# Side-chain replacements in a nanobody against a BlaI/MecI/CopY family regulator

The target is a BlaI/MecI/CopY family transcriptional regulator from a Lachnospiraceae bacterium.

Target sequence: MKGWCGMHLTEAEMSLMELIWKYGDMPAKELVRLADEKLDWRRTTMYTILKKLIEKDMVKNENANISCLMSRAEYESSQKKKAIRKYFGGSLPEFVNTFIREEKLSDEDIAELERVIAAYKDSNKS

Starting nanobody, numbered sequentially along the chain: QVQLQESGGGSVQAGGSLRLSCVASGSIFGILAMDWYRQAPGKQRELVAGIDDDGDTEYGDFVKGRFTISRDNAKNTVYLQMDSLKPEDTAVYYCAALKDDDKNGFITYWGHGTQVTVSS

A model of the two together, with the target as the first chain:
């Protein structure tokens, strides 16, 4: 599969995705009602944006029932990987190194990073 | 495929009325809504009115009660009654149908448009 088309969502697309992530799978007519209530969108606006989300493989339509293809966690993970790949050649250590050199981390920040790394190493022990 | 045929356009003096019709034919099962849009030269196409398969309607802000959308399910036809017409209502009016094409998502079909001209 080509890279996830959801790597770039417009503000409108993100607003609609947030409703779908929050409220779960639903009939398209219920999504119209939610978008009207929460976003003040006309039906025509909702379907225009929904079609874009379908084209980007963020959601699917099956017999007018809308469901996610990409969870919020998966989407956020893909955005992190995209940033690392784009700016640092896919090297997480290089990203961290660059960030540290440009941002002044407190001793507290460093200690928290050490705890996070230690916890990760412990969770990977079988 | 859905084919849409508009009719009822024409010229009218300000304050007058017109009734537009749009007949849907072809693969019409799965149509969720039928809408009217308009486009004046040099302007973006904008929603005039819409009606869904439950009969719920919506209107563009500029309509302000002057237009009424309705439908006749037996004829697969939607109507736009346009009253109190103003010169700024001059545009090409397009019928659109939103269809649930399960494997291809939601598809909008467009008619060819009908000219409405309102003179001072």

All structures here are computed, and every verdict on binding is a prediction drawn from a modeled interface, not a measurement.

## Round 1: D102->N

D102->N, in the binder's CDR3, is predicted to leave binding about the same as in the starting design, our first parent. The aspartate only grazes target N61 and N63, whereas asparagine forms a hydrogen bond to the backbone of N63. A new hydrogen bond need not be a net gain, since polar groups give up bonds to water to make it. The parent stays.

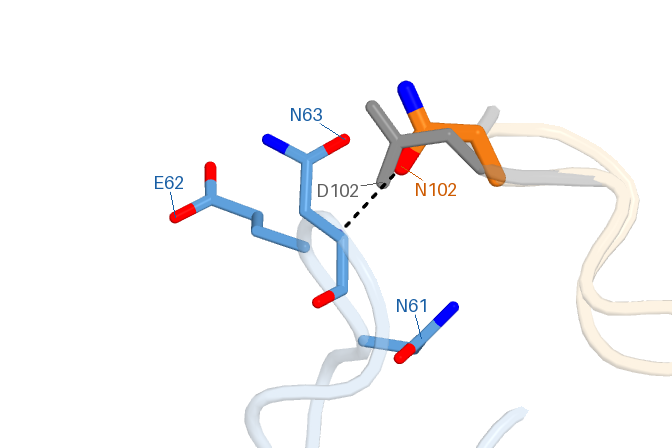
D102->N beside target N61, E62 and N63, with the old side chain gray, the new one orange and the target's residues blue. Dashes in these pictures mark polar contacts in a single prediction; the text counts only contacts that most of the models share.

## Round 2: E58->D

Shortening a CDR2 side chain with E58->D is computed to be neutral. The glutamate rests against target R42 and engages target R43 through a salt bridge and a hydrogen bond to its backbone. Aspartate instead forms a salt bridge with R42. In this parent the exchange of arginine partners appears to come out even, and E58 remains.

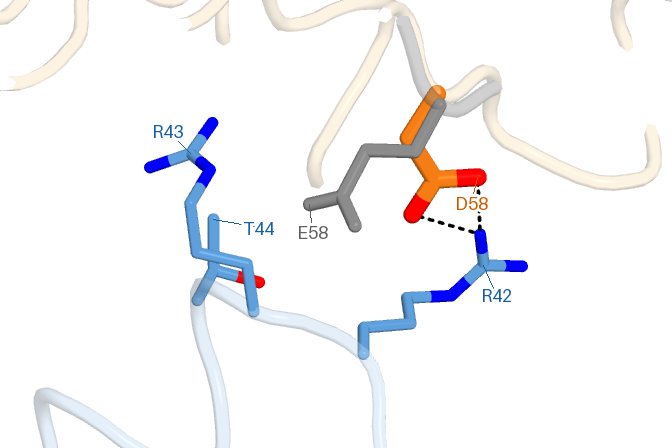
E58->D with target R42, R43 and T44.

## Round 3: D100->F

D100->F in CDR3 is predicted to impair binding severely. The aspartate hydrogen-bonds to target N61 and to the backbone of target A64, where a strand runs into a loop. Phenylalanine can make neither bond and needs more room, which may explain why the variant cannot be placed reliably on the target. We keep D100.

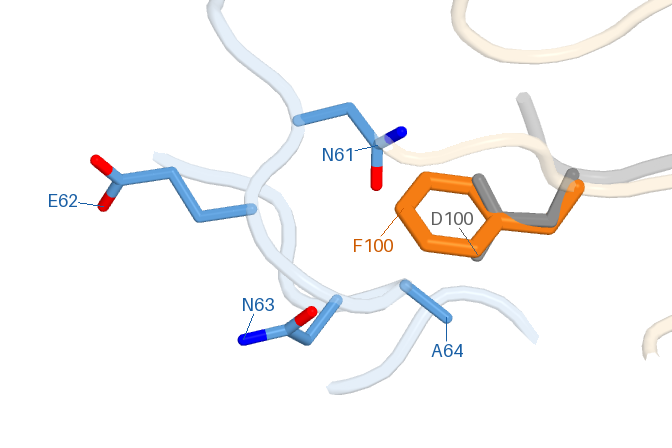
D100->F near target N61, E62, N63 and A64.

## Round 4: G105->N

The CDR3 replacement G105->N is computed to be favorable. Both glycine and asparagine merely brush target N61, so the position's own contacts do not explain the gain. The difference appears next door, where binder N104 now lies against target N61 and E62 and hydrogen-bonds to N61 through its backbone. Glycine is unusually flexible, and replacing it may steady the loop in a useful shape. This variant becomes the parent.

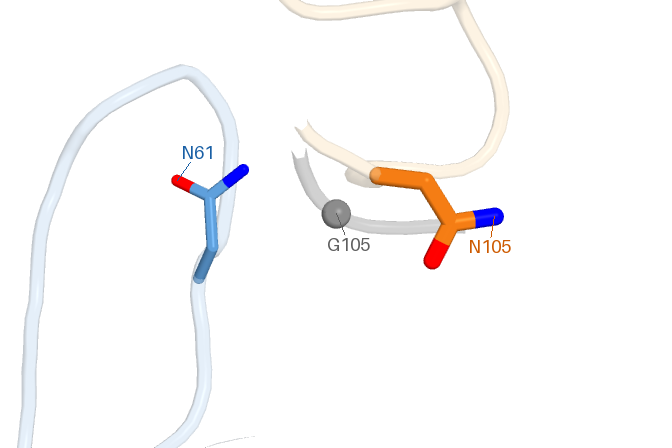
G105->N next to target N61.

## Round 5: F106->K

For F106->K, also in CDR3, the computed effect is strongly unfavorable. The phenylalanine ring nestles among target Y47, L50, K51 and I54 on a helix and N61 and I66 on the adjoining strands. With lysine, no dependable binding arrangement emerges. A flexible, charged side chain is probably a poor substitute for a broad ring in this largely hydrophobic pocket. The parent is unchanged.

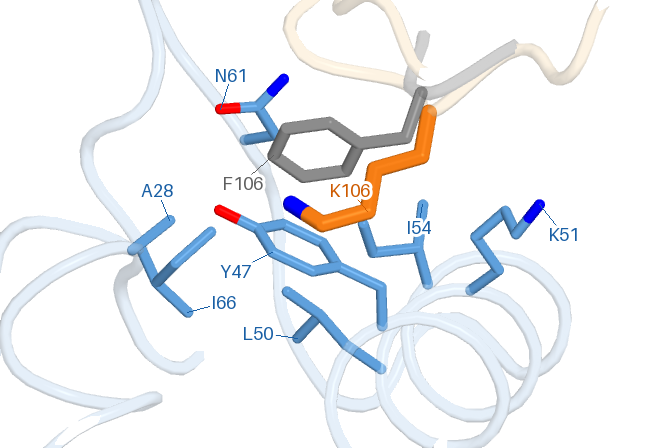
F106->K among target Y47, L50, K51, I54, N61 and I66, with the variant laid onto the earlier design's pose.

## Round 6: T108->E

Predicted binding hardly moves with T108->E in CDR3. Threonine hydrogen-bonds to target K51, while glutamate makes only glancing contact with it. Opposite charges might suggest a salt bridge, but none forms in the model. Losing the threonine's bond apparently costs little, or is offset by general electrostatic attraction. T108 stays.

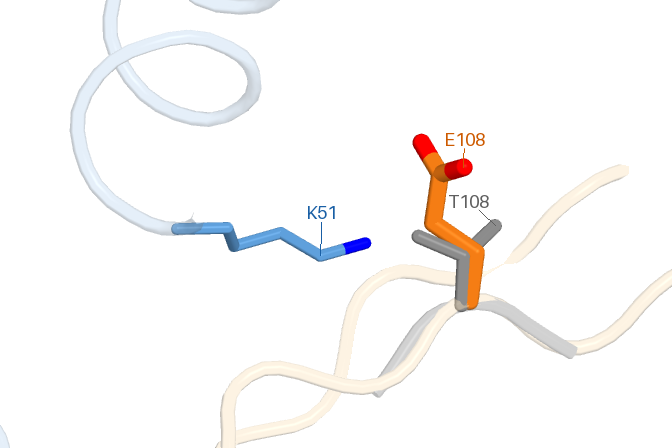
T108->E alongside target K51.

## Round 7: L98->A

Trimming CDR3 with L98->A is predicted to impair binding greatly. The leucine presses against the ring of target Y47, which binder L32 and F106 also touch. The alanine variant has no convincing placement on the target. A lone methyl group likely leaves a gap in the hydrophobic cover around the tyrosine, and the replacement is dropped.

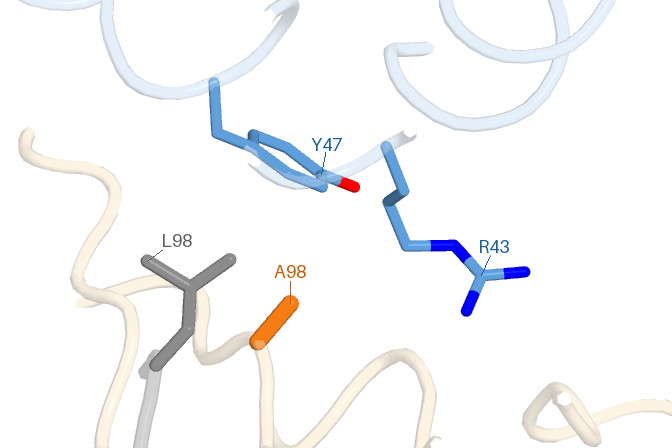
L98->A with target R43 and Y47.

## Round 8: D35->S

D35->S, at the end of CDR1, is computed to be highly unfavorable. The aspartate forms a salt bridge with R43 on a target helix, and with serine the modeled complex becomes uncertain. Serine is polar, but it is shorter and uncharged, so it probably cannot compensate an arginine held in the interface. The parent keeps D35.

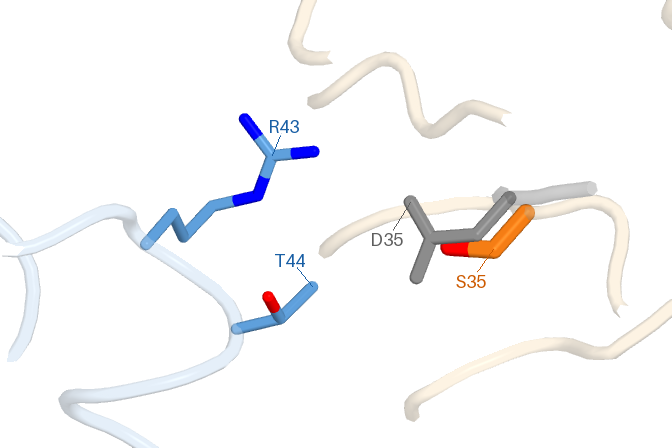
D35->S near target R43 and T44.

## Round 9: E58->Y

A large loss of binding is predicted for E58->Y in CDR2. In the current parent, the glutamate contacts target R42, forms a salt bridge with R43, and hydrogen-bonds to T44 and to the backbones of R43 and T44. The tyrosine variant yields no trustworthy pose. Since aspartate was tolerated in round 2, the likely problem is the lost negative charge, the added bulk, or both. Tyrosine is not carried forward.

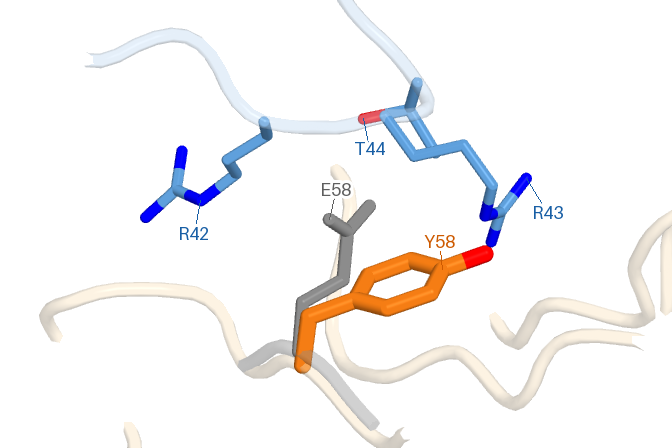
E58->Y beside target R42, R43 and T44, with the variant superimposed on the earlier design's pose.

## Round 10: D54->Y

D54->Y in CDR2 is predicted to impair binding. The aspartate's salt bridge with target K29 gives way to a tyrosine lying against the same lysine. Aromatic rings can interact well with lysine, but here that contact seems to be worth less than the charge pair. D54 is retained.

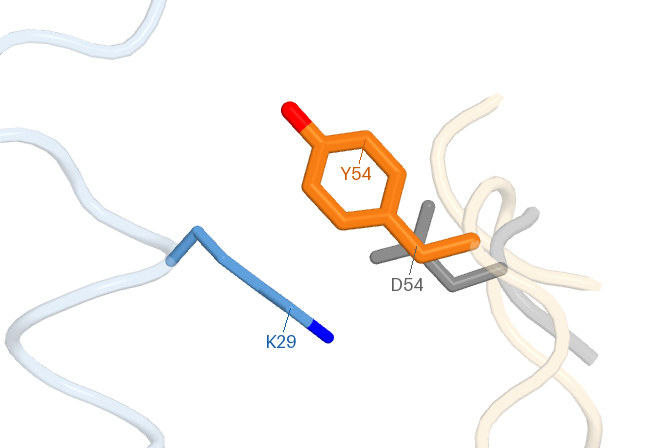
D54->Y next to target K29.

## Round 11: N104->K

The CDR3 replacement N104->K is predicted to improve binding. The asparagine lies against target N61 and E62, with hydrogen bonds from its own backbone to N61 and to the backbone of target N63. Lysine gives these up and only skims target I54 and N61.

Its neighbors, however, gain contacts. Binder D100 settles against target A64, and binder N105 now rests on target K51 and hydrogen-bonds to its backbone. The benefit thus seems to come from a reseating of the loop more than from any bond the lysine makes. The new parent carries both K104 and N105.

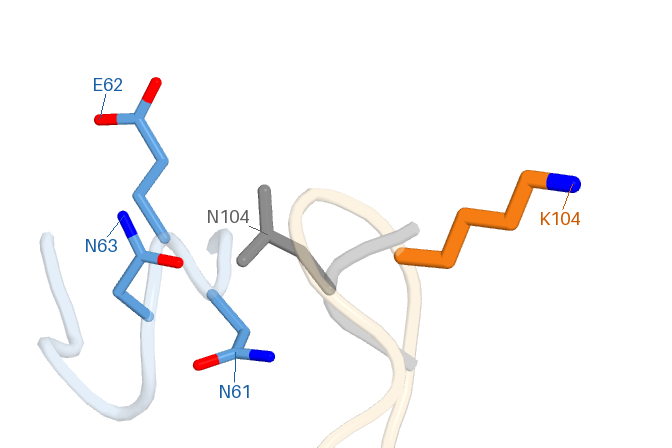
N104->K with target N61, E62 and N63.

## Round 12: F106->V

F106->V in CDR3 is computed to be very unfavorable. The ring's contacts with target Y47, L50, K51, I54, N61 and I66 are at stake again, and the variant finds no well-defined position on the target. Valine is hydrophobic but much smaller. Taken with the lysine of round 5, this suggests that the pocket needs size and shape as well as nonpolar character. F106 stays.

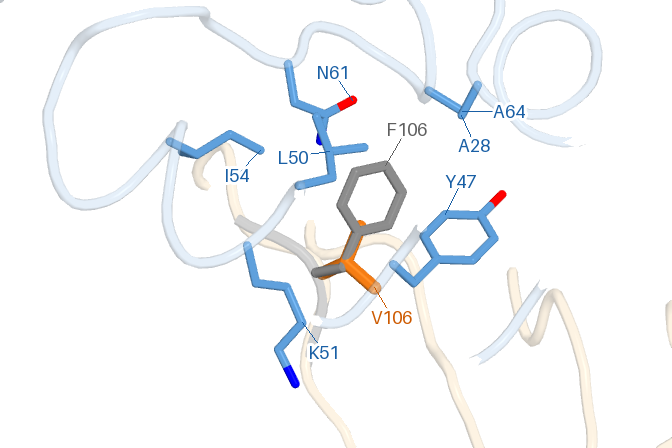
F106->V among target Y47, L50, K51, I54 and N61, with the variant overlaid on the earlier design's pose.

## Round 13: A33->T

A33->T in CDR1 is predicted to impair binding sharply. Alanine and threonine both sit against target R43, so the contacts alone do not account for the loss. One possibility is that the branched side chain crowds an arginine that must also reach binder D35. We keep the alanine.

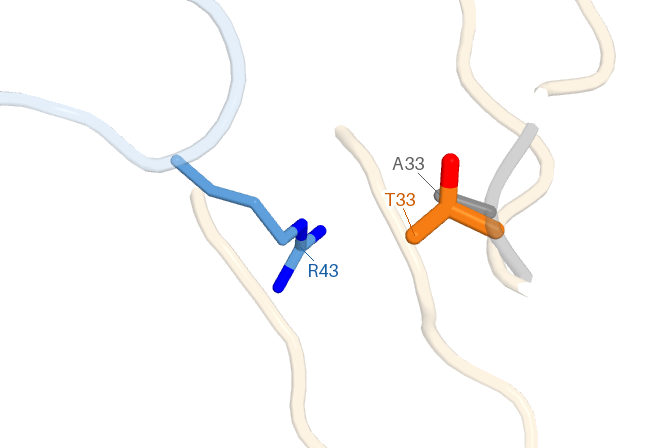
A33->T against target R43.

## Round 14: E58->D

Applied to the present parent, E58->D in CDR2 is computed to be favorable. Here the glutamate touches target R42 and hydrogen-bonds to the backbone of R43, but no longer has its salt bridge with R43. Aspartate forms a salt bridge with R42. CDR3 also gains contacts: binder D102 meets target N63 and hydrogen-bonds to its backbone, and binder K103 makes a backbone-to-backbone hydrogen bond with target N61.

This same replacement was neutral in round 2. With the two CDR3 replacements in place, the glutamate may simply have less to lose, a reminder that an effect depends on its background. D58 joins the parent.

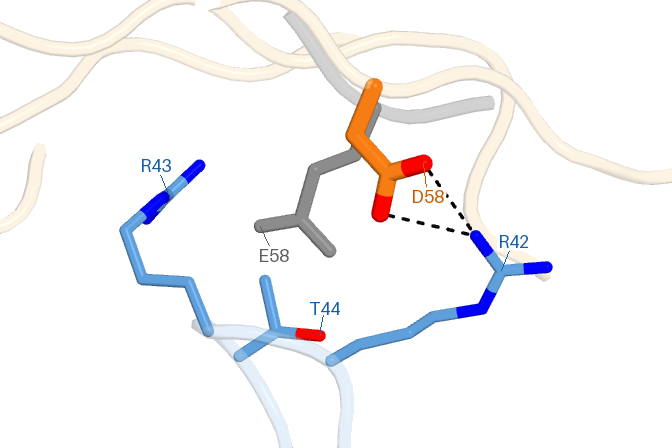
E58->D beside target R42, R43 and T44.

## Round 15: N105->R

The computed effect of N105->R in CDR3 is markedly unfavorable. The asparagine now fits against target K51 and I54 and hydrogen-bonds to the backbone of K51, whereas arginine makes only a faint contact with target N61. Binder D100 also loses its packing against target A64, and binder D102 lets go of target N63. A long, positive side chain near K51 plausibly unsettles the loop that the compact asparagine supports. The parent keeps N105.

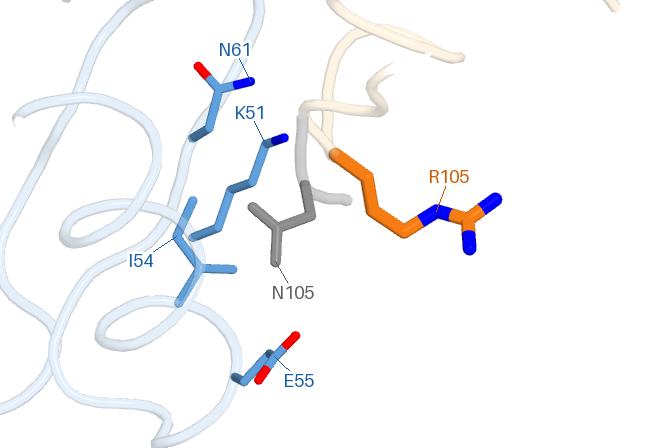
N105->R near target K51, I54, E55 and N61.

## Round 16: D101->Q

D101->Q in CDR3 is predicted to impair binding heavily. The aspartate scarcely reaches target N61, yet the glutamine variant cannot be positioned with any certainty. Direct contacts do not explain this. D101 may help hold the loop's shape, or contribute negative charge toward a positively charged target surface. It is left in place.

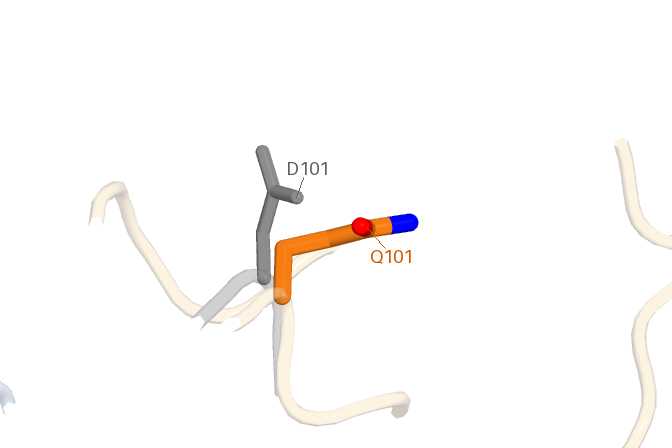
D101->Q, with no target residue close enough to be drawn.

## Round 17: K103->R

K103->R keeps a positive charge in CDR3 and is computed to be unfavorable. The lysine's backbone hydrogen-bonds to the backbone of target N61, while the arginine has no lasting contact with the target. Binder D102 loses its hold on target N63 as well. Arginine has the same backbone atoms, so its side chain presumably acts by shifting the loop. K103 remains.

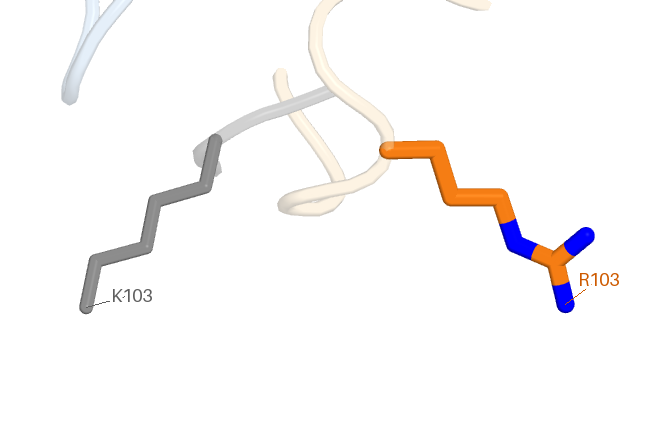
K103->R, with the old binder laid onto the new pose and no target residue near enough to be drawn.

## Round 18: D54->W

With D54->W in CDR2, the prediction is impaired binding. Tryptophan leans on target K29 in place of the aspartate's salt bridge. Binder D52 picks up a salt bridge with K29, but apparently this does not make up the difference. As with tyrosine in round 10, a ring seems to serve less well than a carboxylate, and the parent stands.

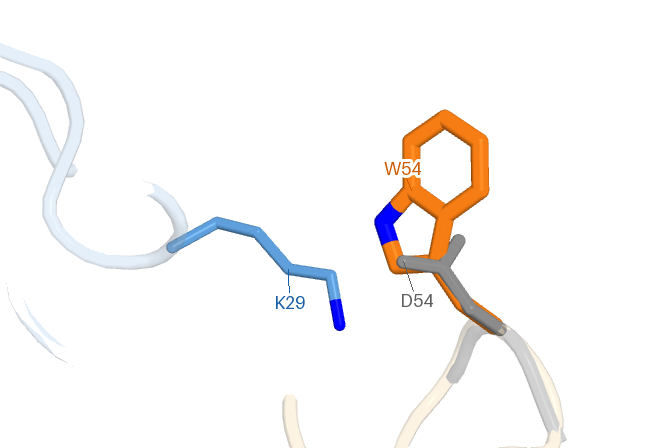
D54->W next to target K29.

## The final design

The best design is the parent from round 14, carrying E58->D + N104->K + G105->N. It is predicted to bind far better than the starting nanobody, and its interface is modeled with confidence.

Final sequence: QVQLQESGGGSVQAGGSLRLSCVASGSIFGILAMDWYRQAPGKQRELVAGIDDDGDTDYGDFVKGRFTISRDNAKNTVYLQMDSLKPEDTAVYYCAALKDDDKKNFITYWGHGTQVTVSS

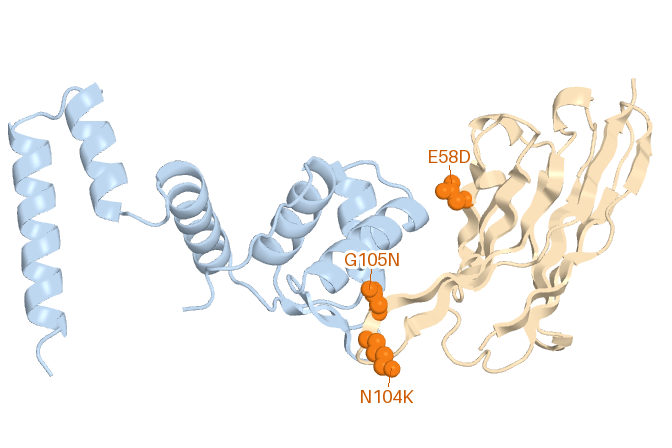
The whole final complex, with the target pale blue, the binder pale orange and the side chains that differ from the start as orange spheres.

## What this target wants from a binder

The predictions favor a hydrophobic center. Binder F106 supplies a large ring to the pocket around target Y47, L50, I54 and I66, and binder L98 helps cover Y47. Avoid shrinking either, or putting lysine at 106.

Around that center, they favor acidic side chains facing the target's positive charges: binder D35 for target R43, D58 for R42, and D54 for K29. Avoid serine at binder position 35 and aromatic rings at 54 and 58, and keep 33 as small as alanine. Binder D53 and framework D61 also form salt bridges, with target K29 and R42 respectively, though neither was varied.

Finally, the predictions favor a CDR3 that lies along target N61 to A64 and reaches the helix bearing K51. That means aspartate at binder positions 100 and 101, lysine at 103 and 104, and a compact, polar asparagine at 105. Binder positions 102 and 108 each tolerated the one polar alternative tried. Elsewhere in this loop, be wary of larger side chains at 100, 101, 103 and 105, even at positions that make little direct contact with the target.